Student: The target is the flagellar export chaperone FliS from an Acidobacteriota bacterium: MSIDPRFAYREAGARAASPVGRVILLYEQAIQDLGGAISALAAQDIEQRTRLLSHALLVIGQLQACLDLERGGEVASNLDRFYDLVRQRLLDAQLQASPVILREQMDLLLSVRSAWIEVEQHERQSAAPPPAAANAPAEPSAKPAAPSHWRA

The starting minibinder is: MSEEEKKKIKASIRRLRKFLREIIEMEDELEEIVEELFAKMIRYHQQGDKEKFKEYKEEWEDAQEIYFPLSEIEELLEEELADLEEELEQ

Predicted starting complex, target first:
């Protein structure tokens, strides 16, 4: 399995300037945490696994707290349920010391991140013409995801 | 934009940056508390102590409920700062 615990693309200036870009950065932080947790599990480093999963749970919780459930319709509701499930499965992974569950959640996050990247590309193309009626998904009012204190 | 307006915007930026630093400091402290509670609840689970696991899980959830609004405030402040910095460049 080619899980890369070091999604360390840190040159995110243009990405951080947009709400969708900030969501993508949060996904990358969570994915990096899960990769690190898999490595910590293999090394039997429970302290490091706990630290990384605690941080990942906070990152997913931040994504969830930023959802606009009032304006986002069914997509926001589906994302809210998705984040509930991810957080529960990450807790299960810690309790069971399960690399299988960690890889499952990492793969899910990677798949959803790809969808956000497609949204970001459409917004970039739409921003060039005048009144772009951007087909933004019902994503939260995303804010910069990575205050400096979130970087592991 | 007048020089007086620029001075007011710059003063607002300074005040918001100070507040942002205070919010981030509180988030850092809460993140450490959340991690400690998470570690404790896992330890009690490993010991088979279901009552203490449940107690610390509830405290862990409560700490996260305090943390998430601070994180939202930080994001709003960063957005407001970006808006003010953009306005200053006009």
């Amino acid at each position: 399995m080619s899980i890369d615990p070091r999604f360390a693309y840190r040159e995110a200036g243009a990405r951080a300037a947009s709400p969708v870009g900030r969501v993508i950065l949060l996904y990358e932080q969570a994915i990096q945490d899960l990769g690190g947790a898999i490595s910590a599990l293999a090394a039997q480093d429970i302290e490091q696994r706990t630290r990384l999963l605690s941080h990942a749970l906070l990152v997913i919780g931040q994504l969830q707290a930023c959802l606009d459930l009032e304006r986002g319709g069914e997509v926001a509701s589906n994302l809210d349920r998705f984040y509930d499930l991810v957080r529960q499965r990450l807790l299960d992974a810690q309790l069971q010391a399960s690399p299988v569950i960690l890889r499952e959640q990492m793969d899910l996050l990677l798949s959803v991140r790809s969808a956000w990247i497609e949204v970001e590309q459409h917004e970039r193309q739409s921003a060039a013409p005048p009144p772009a009626a951007a087909n933004a998904p019902a994503e939260p009012s995303a804010k910069p995801a990575a205050p400096s204190h979130w970087r592991a | 934009m007048s020089e007086e307006e620029k001075k007011k915007i710059k003063a607002s930026i300074r005040r918001l940056r100070k507040f942002l630093r205070e919010i981030i400091e509180m988030e850092d402290e809460l993140e450490e508390i959340v991690e400690e509670l998470f570690a404790k609840m896992i330890r009690y689970h490993q010991q088979g102590d279901k009552e203490k696991f449940k107690e610390y899980k509830e405290e862990w959830e409560d700490a996260q409920e305090i943390y998430f609004p601070l994180s939202e405030i930080e994001e709003l402040l960063e957005e407001e700062l970006a808006d003010l910095e953009e306005e200053l460049e006009q």

Tutor: All structures and binding effects here are predicted from modelled interfaces, not measured.

Student: Would swapping the starting design for the E35R, F38R, S71N, E75D variant improve binding?

Tutor: No, it's a large predicted setback. Originally, binder F38 lies against target T50, L53, S54, L57 and Q94, and binder E35 against target R51 and S54. The variant has no reliable placement. Arginines plausibly put charge into a greasy patch and repel target R51, though no mutation is tested alone.

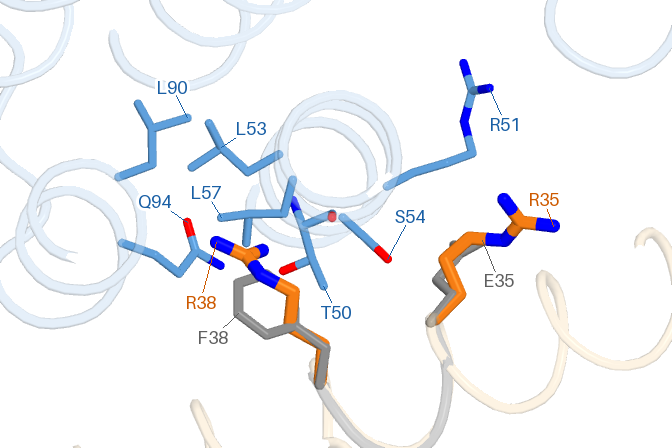
F38R and E35R overlaid on the earlier pose near target R51, L53 and L57, with old side chains gray, new ones orange and target residues blue. Dashes in these pictures mark polar contacts in a single prediction; the text follows the consensus of the predictions, so the two can differ.

Student: Assume H45Y, E61L and S71G are introduced. Is binding predicted to drop?

Tutor: No, it's predicted to rise, and this becomes the incumbent. Binder Y45 rests on target L95 as histidine did, L61 gains packing against target R151, and G71 gives up serine's hydrogen bond to target Q62. Added nonpolar surface may outweigh that loss, but the binder also shifts, so the credit is unclear.

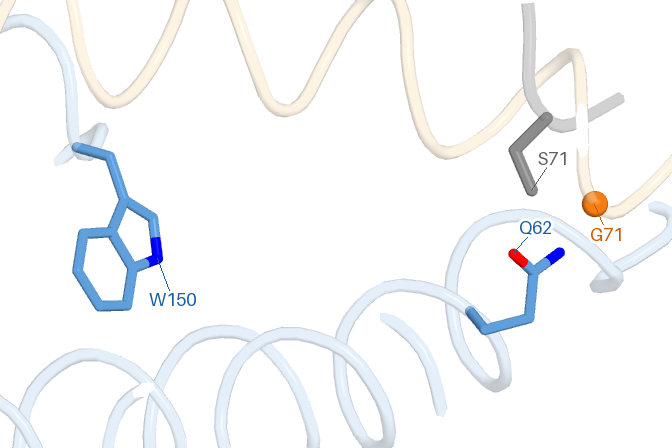
S71G with target Q62 and W150.

Student: Is the combination V34W, K57L, E65K and G71N harmful or helpful to the complex?

Tutor: Very harmful, by prediction. In the incumbent, V34 sits against target L58, and K57 hydrogen-bonds to the backbone of target W150. Tryptophan may be too bulky for valine's space, and leucine's side chain cannot make that bond. With no dependable model of the bound variant, these remain inferences.

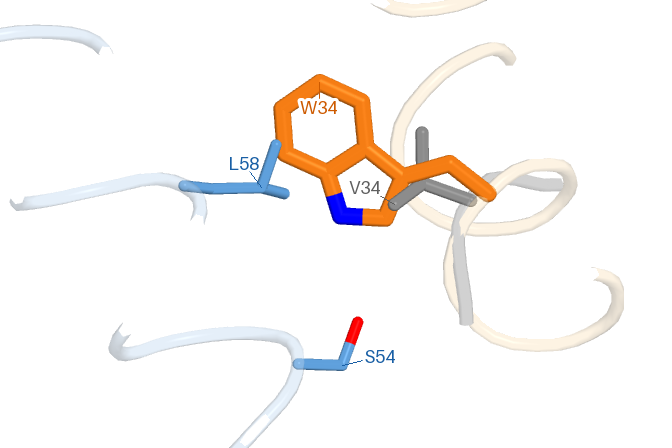
V34W overlaid on the earlier pose beside target S54 and L58.

Student: Would replacing the incumbent with the E27D, Y45R, E58R, Y67Q variant improve things?

Tutor: No, a major setback is expected. The binder loses the rings of Y45 and Y67, which cover target L95 and L58 respectively. Polar replacements probably suit those leucines poorly, although where this variant would sit is uncertain.

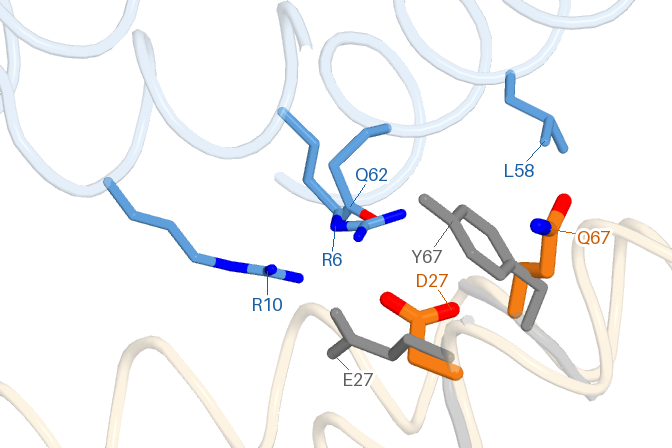
Y67Q and E27D overlaid on the earlier pose near target R6, L58 and Q62.

Student: Suppose we introduce V34S, F38M, L61F and E65L. Does predicted binding drop?

Tutor: Yes, sharply. Binder S34 only grazes target L58, where valine packed. M38 keeps target T50, S54 and Q94 but loses L53 and L57. Binder F61 lacks leucine's contact with target R151, L65 has no steady partner, and the binder moves. Losing coverage of the target's leucines is a likely cause.

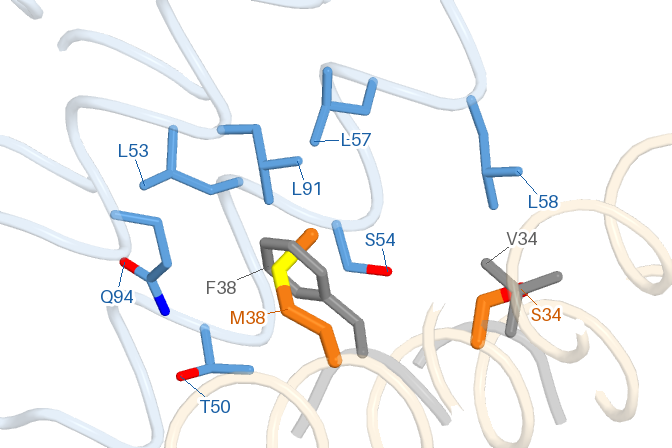
F38M and V34S with target L53, S54, L57 and L58.

Student: Do E31D, E35H, E72D and E75L harm or help?

Tutor: Neither; they're predicted to be roughly neutral. Binder D31 keeps the salt bridge to target R6 but approaches the like-charged target D4. H35 trades target S54 for T50, D72 gains a hydrogen bond to target Q62, and L75 replaces a salt bridge to target R22 with packing. Gains and losses may cancel.

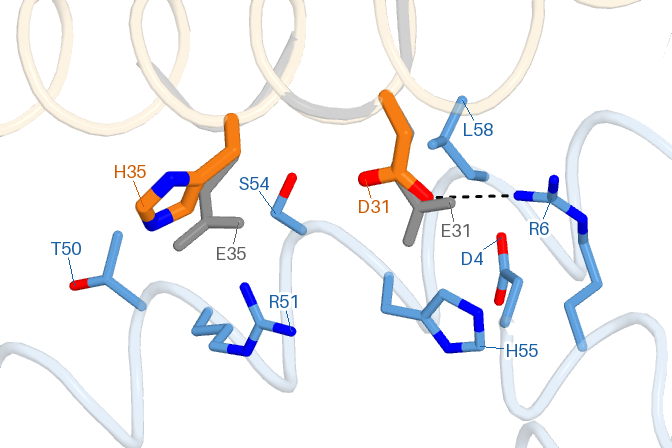
E35H and E31D with target D4, R6, T50 and R51.

Student: Would the E27T, E31D, E35L variant improve on the incumbent?

Tutor: No, it's modelled as a lateral change. Binder T27 loses a faint contact with target R6, and D31 loses its salt bridge there while staying on target L58. L35 packs against target T50 and R51. That salt bridge appears dispensable, unless the leucine compensates.

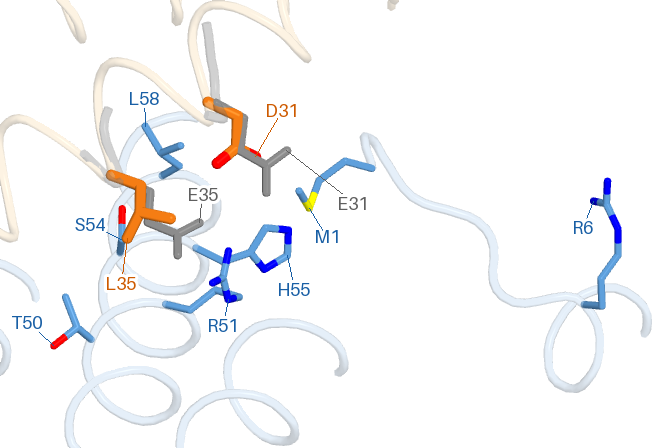
E35L and E31D with target R6, T50, R51 and L58.

Student: With I24Y, M41Y, E75Y and E78L, is binding expected to fall?

Tutor: No, it's expected to stay level. Binder Y24 settles against target R10, and Y41 takes over methionine's contact with target L91. Y75 exchanges a salt bridge for packing on target P19 and R22, while L78 only brushes the target. The pose shifts, and the extra aromatic surface brings no evident net benefit.

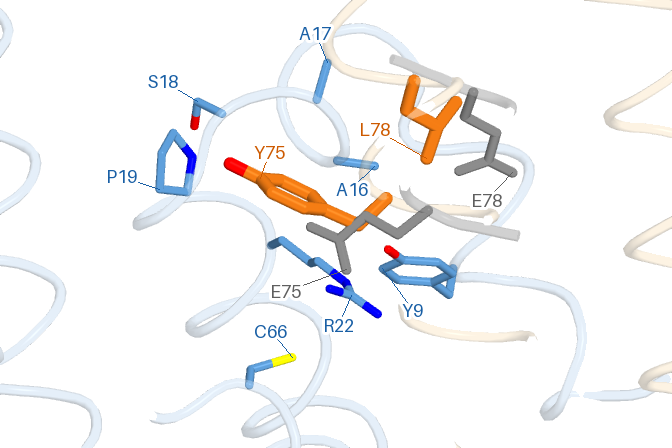
E75Y and E78L with target A16, A17, P19 and R22.

Student: Are Y45F, Q64F, E65F and E79Q harmful or helpful?

Tutor: Strongly harmful in the prediction. Binder Q64 normally lies on target L58, and E79 forms a salt bridge with target R22. A rigid ring at 64 might crowd the interface, but no trustworthy placement emerges, so the contacts cannot identify the cause.

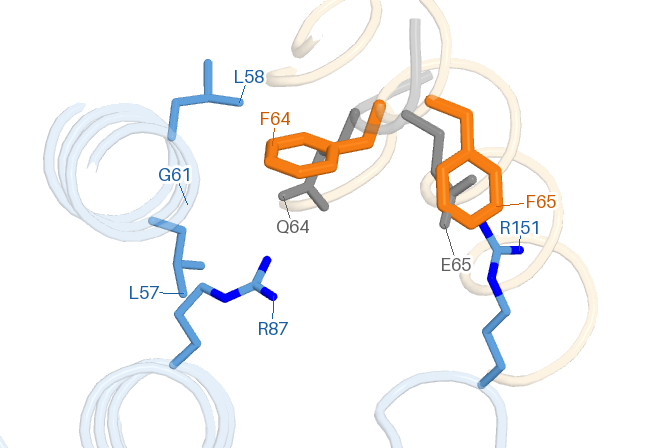
Q64F and E65F overlaid on the earlier pose near target L58, G61 and R87.

Student: Would swapping the incumbent for the E35Y, I42T, E79G, A82Y variant improve binding?

Tutor: Yes, it's a predicted improvement, and all four carry forward. Binder Y35 keeps target R51 and S54 and adds T50. T42 preserves isoleucine's packing on target Q94 and L95 while hydrogen-bonding to that glutamine. G79 loses the salt bridge to target R22, and Y82 has no steady partner. As the pose shifts, binder E32 pairs with target R51. A broad ring and a small hydroxyl-bearing residue plausibly suit this partly polar surface, but neither is isolated.

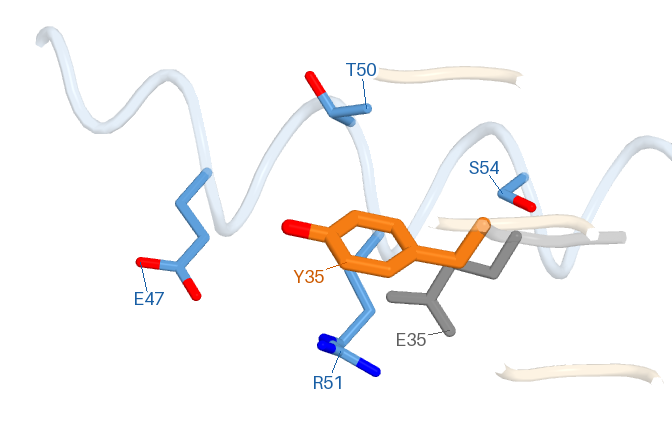
E35Y with target E47, T50, R51 and S54.

Student: Assume K6R, S12R, F68W and E89A are added. Is binding predicted to drop?

Tutor: No, it's predicted to hold steady. Binder F68 spans target L58, G61, Q62 and A65. Tryptophan instead packs against target G61, Q62 and R87 and hydrogen-bonds to the backbone of L58, apparently a fair exchange. The other mutated residues make no lasting contact, and new salt bridges elsewhere bring no net gain.

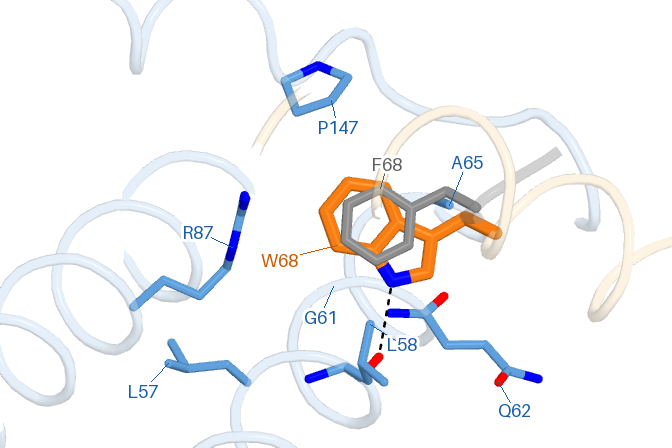
F68W with target L58, G61, Q62 and R87.

Student: Is the set E32S, T42R, L76M and E78D harmful or helpful?

Tutor: Neither; it's computed as about neutral. Binder S32 loses the salt bridge to target R51. R42 loses the hydrogen bond to target Q94 and nears the positive target R49, though it reaches target I46. In the shifted pose, binder Q46 hydrogen-bonds to the backbone of target L95, which may offset the losses.

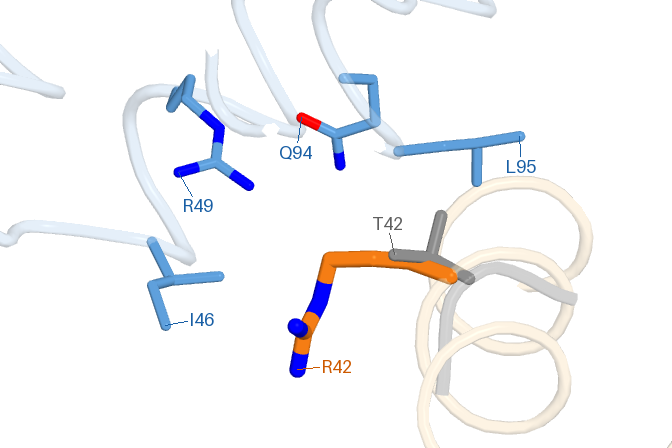
T42R with target I46, R49, Q94 and L95.

Student: Would the R21K, E58Q, E85Y variant be an upgrade?

Tutor: No, the prediction is a sideways move. None of these binder positions holds a steady contact before or after, which fits the outcome despite a shift in pose.

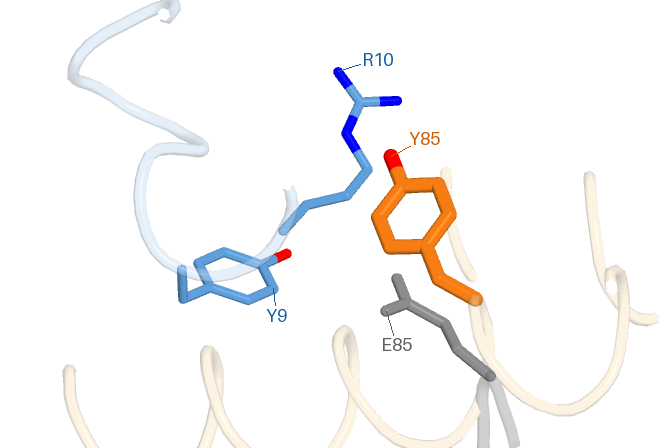
E85Y with target Y9 and R10.

Student: Suppose F68Y, G71Y, E72R and E74L go in. Does expected binding fall?

Tutor: No, it's expected to stay level. Binder Y68 retains phenylalanine's packing and adds a hydrogen bond to target R87, Y71 leans on target Q62, and R72 only skims the surface. L74 removes both an attraction to target R6 and a repulsion from target D4. The pose shifts, and the added contacts yield no clear advantage.

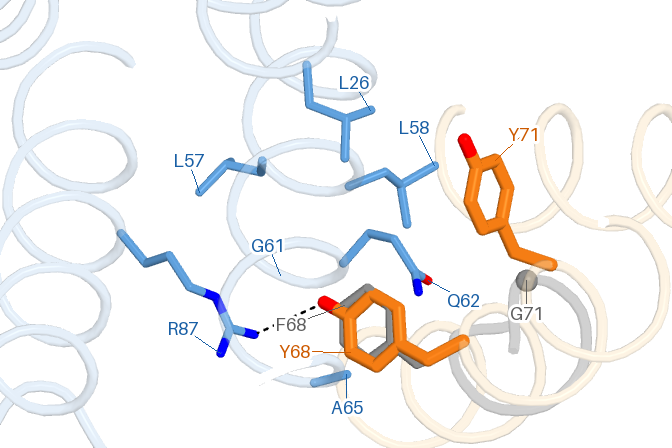
F68Y and G71Y with target L58, Q62, A65 and R87.

Student: Do E58Q, L81I and E85Y harm or help the complex?

Tutor: Neither, according to the prediction. The binder repositions, but old and new side chains alike lack a steady target partner, so they probably have little to contribute.

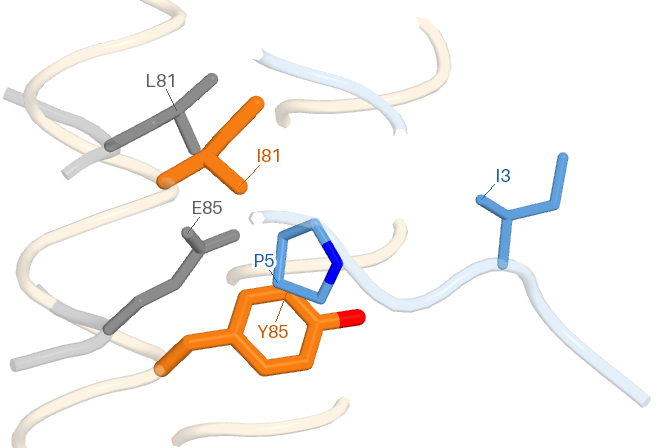
E85Y and L81I with target I3 and P5.

Student: Would trading the incumbent for the E31D, Q46H, F68I, E87M variant improve binding?

Tutor: No, it's a lateral change in predicted binding. Binder I68 keeps only target G61 from phenylalanine's patch, and D31 scarcely reaches target L58. H46 gains a hydrogen bond to the backbone of target L95. That may compensate, though the contacts don't fully explain why so much packing can go.

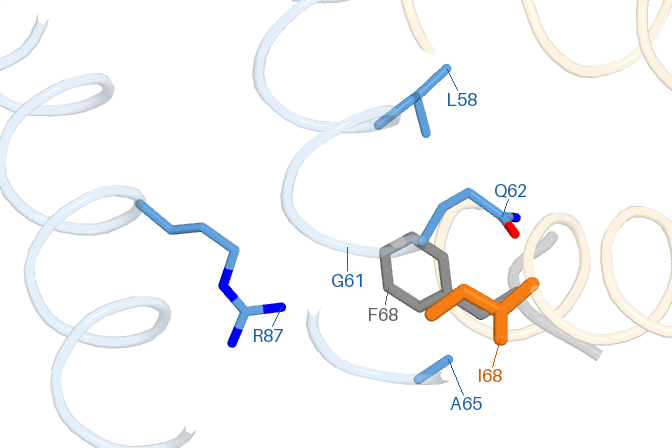
F68I with target L58, G61, Q62 and A65.

Student: Assume Y35F, Q46S, E74R and E80K are introduced. Is binding predicted to drop?

Tutor: No, it's predicted to remain about the same. Despite a shifted pose, binder F35 covers target T50, R51 and S54 as tyrosine does, suggesting the hydroxyl is unnecessary. R74 loses glutamate's mixed charge interactions with target D4 and R6, while binder S46 and K80 have no steady partners.

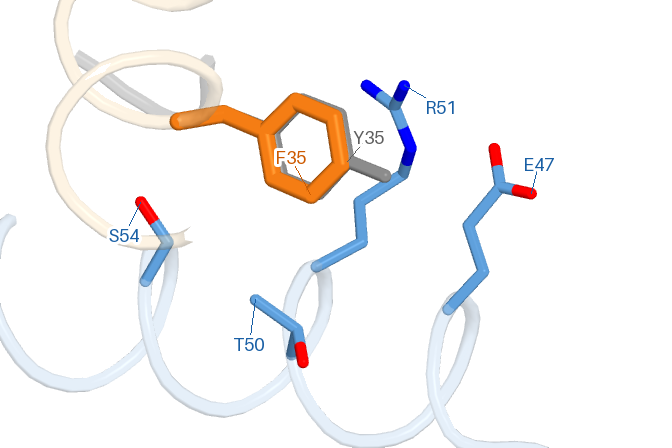
Y35F with target T50, R51 and S54.

Student: Which design is best overall?

Tutor: The round ten design, carrying E35Y, I42T, H45Y, E61L, S71G, E79G and A82Y. It is predicted to bind better than the start, with a confidently modelled interface: MSEEEKKKIKASIRRLRKFLREIIEMEDELEEIVYELFAKMTRYYQQGDKEKFKEYKEEWLDAQEIYFPLGEIEELLEGELYDLEEELEQ

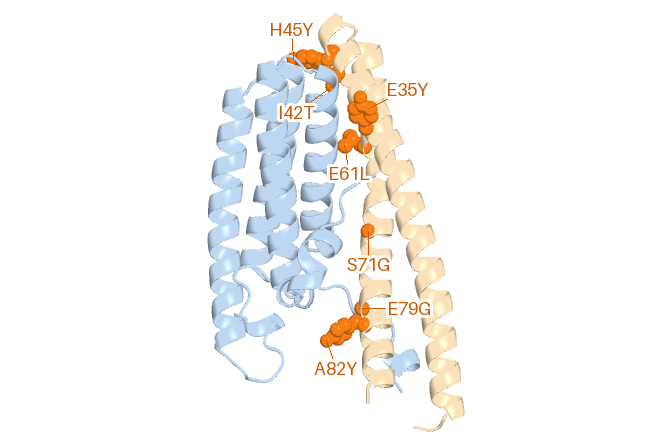
The final complex, with the target pale blue, the binder pale orange and side chains that differ from the start as orange spheres.

Student: What does this target want from a binder?

Tutor: The predictions favor two helices covering its exposed leucines. On the first, binder F38 meets target L53 and L57, compact V34 meets target L58, M41 meets target L91, and Y45 meets target L95. On the second, binder F53 covers target L95, W60 covers target L57, and Q64, Y67 and F68 gather around target L58.

Beside that core, they favor an aromatic ring at binder 35, against target T50, R51 and S54, together with threonine at 42 for target Q94. Binder 41, 42 and 68 tolerate alternatives, and the outlying salt bridges seem negotiable.

They argue against charge or lost ring packing at binder 38, a bulky or small polar residue at 34, polar replacements for the rings at 45 and 67, and added rings at 64 and 65. Every variant changing binder E65 fares much worse, although it has no steady contact in those rounds. Because mutations come in groups, each of these preferences is an inference.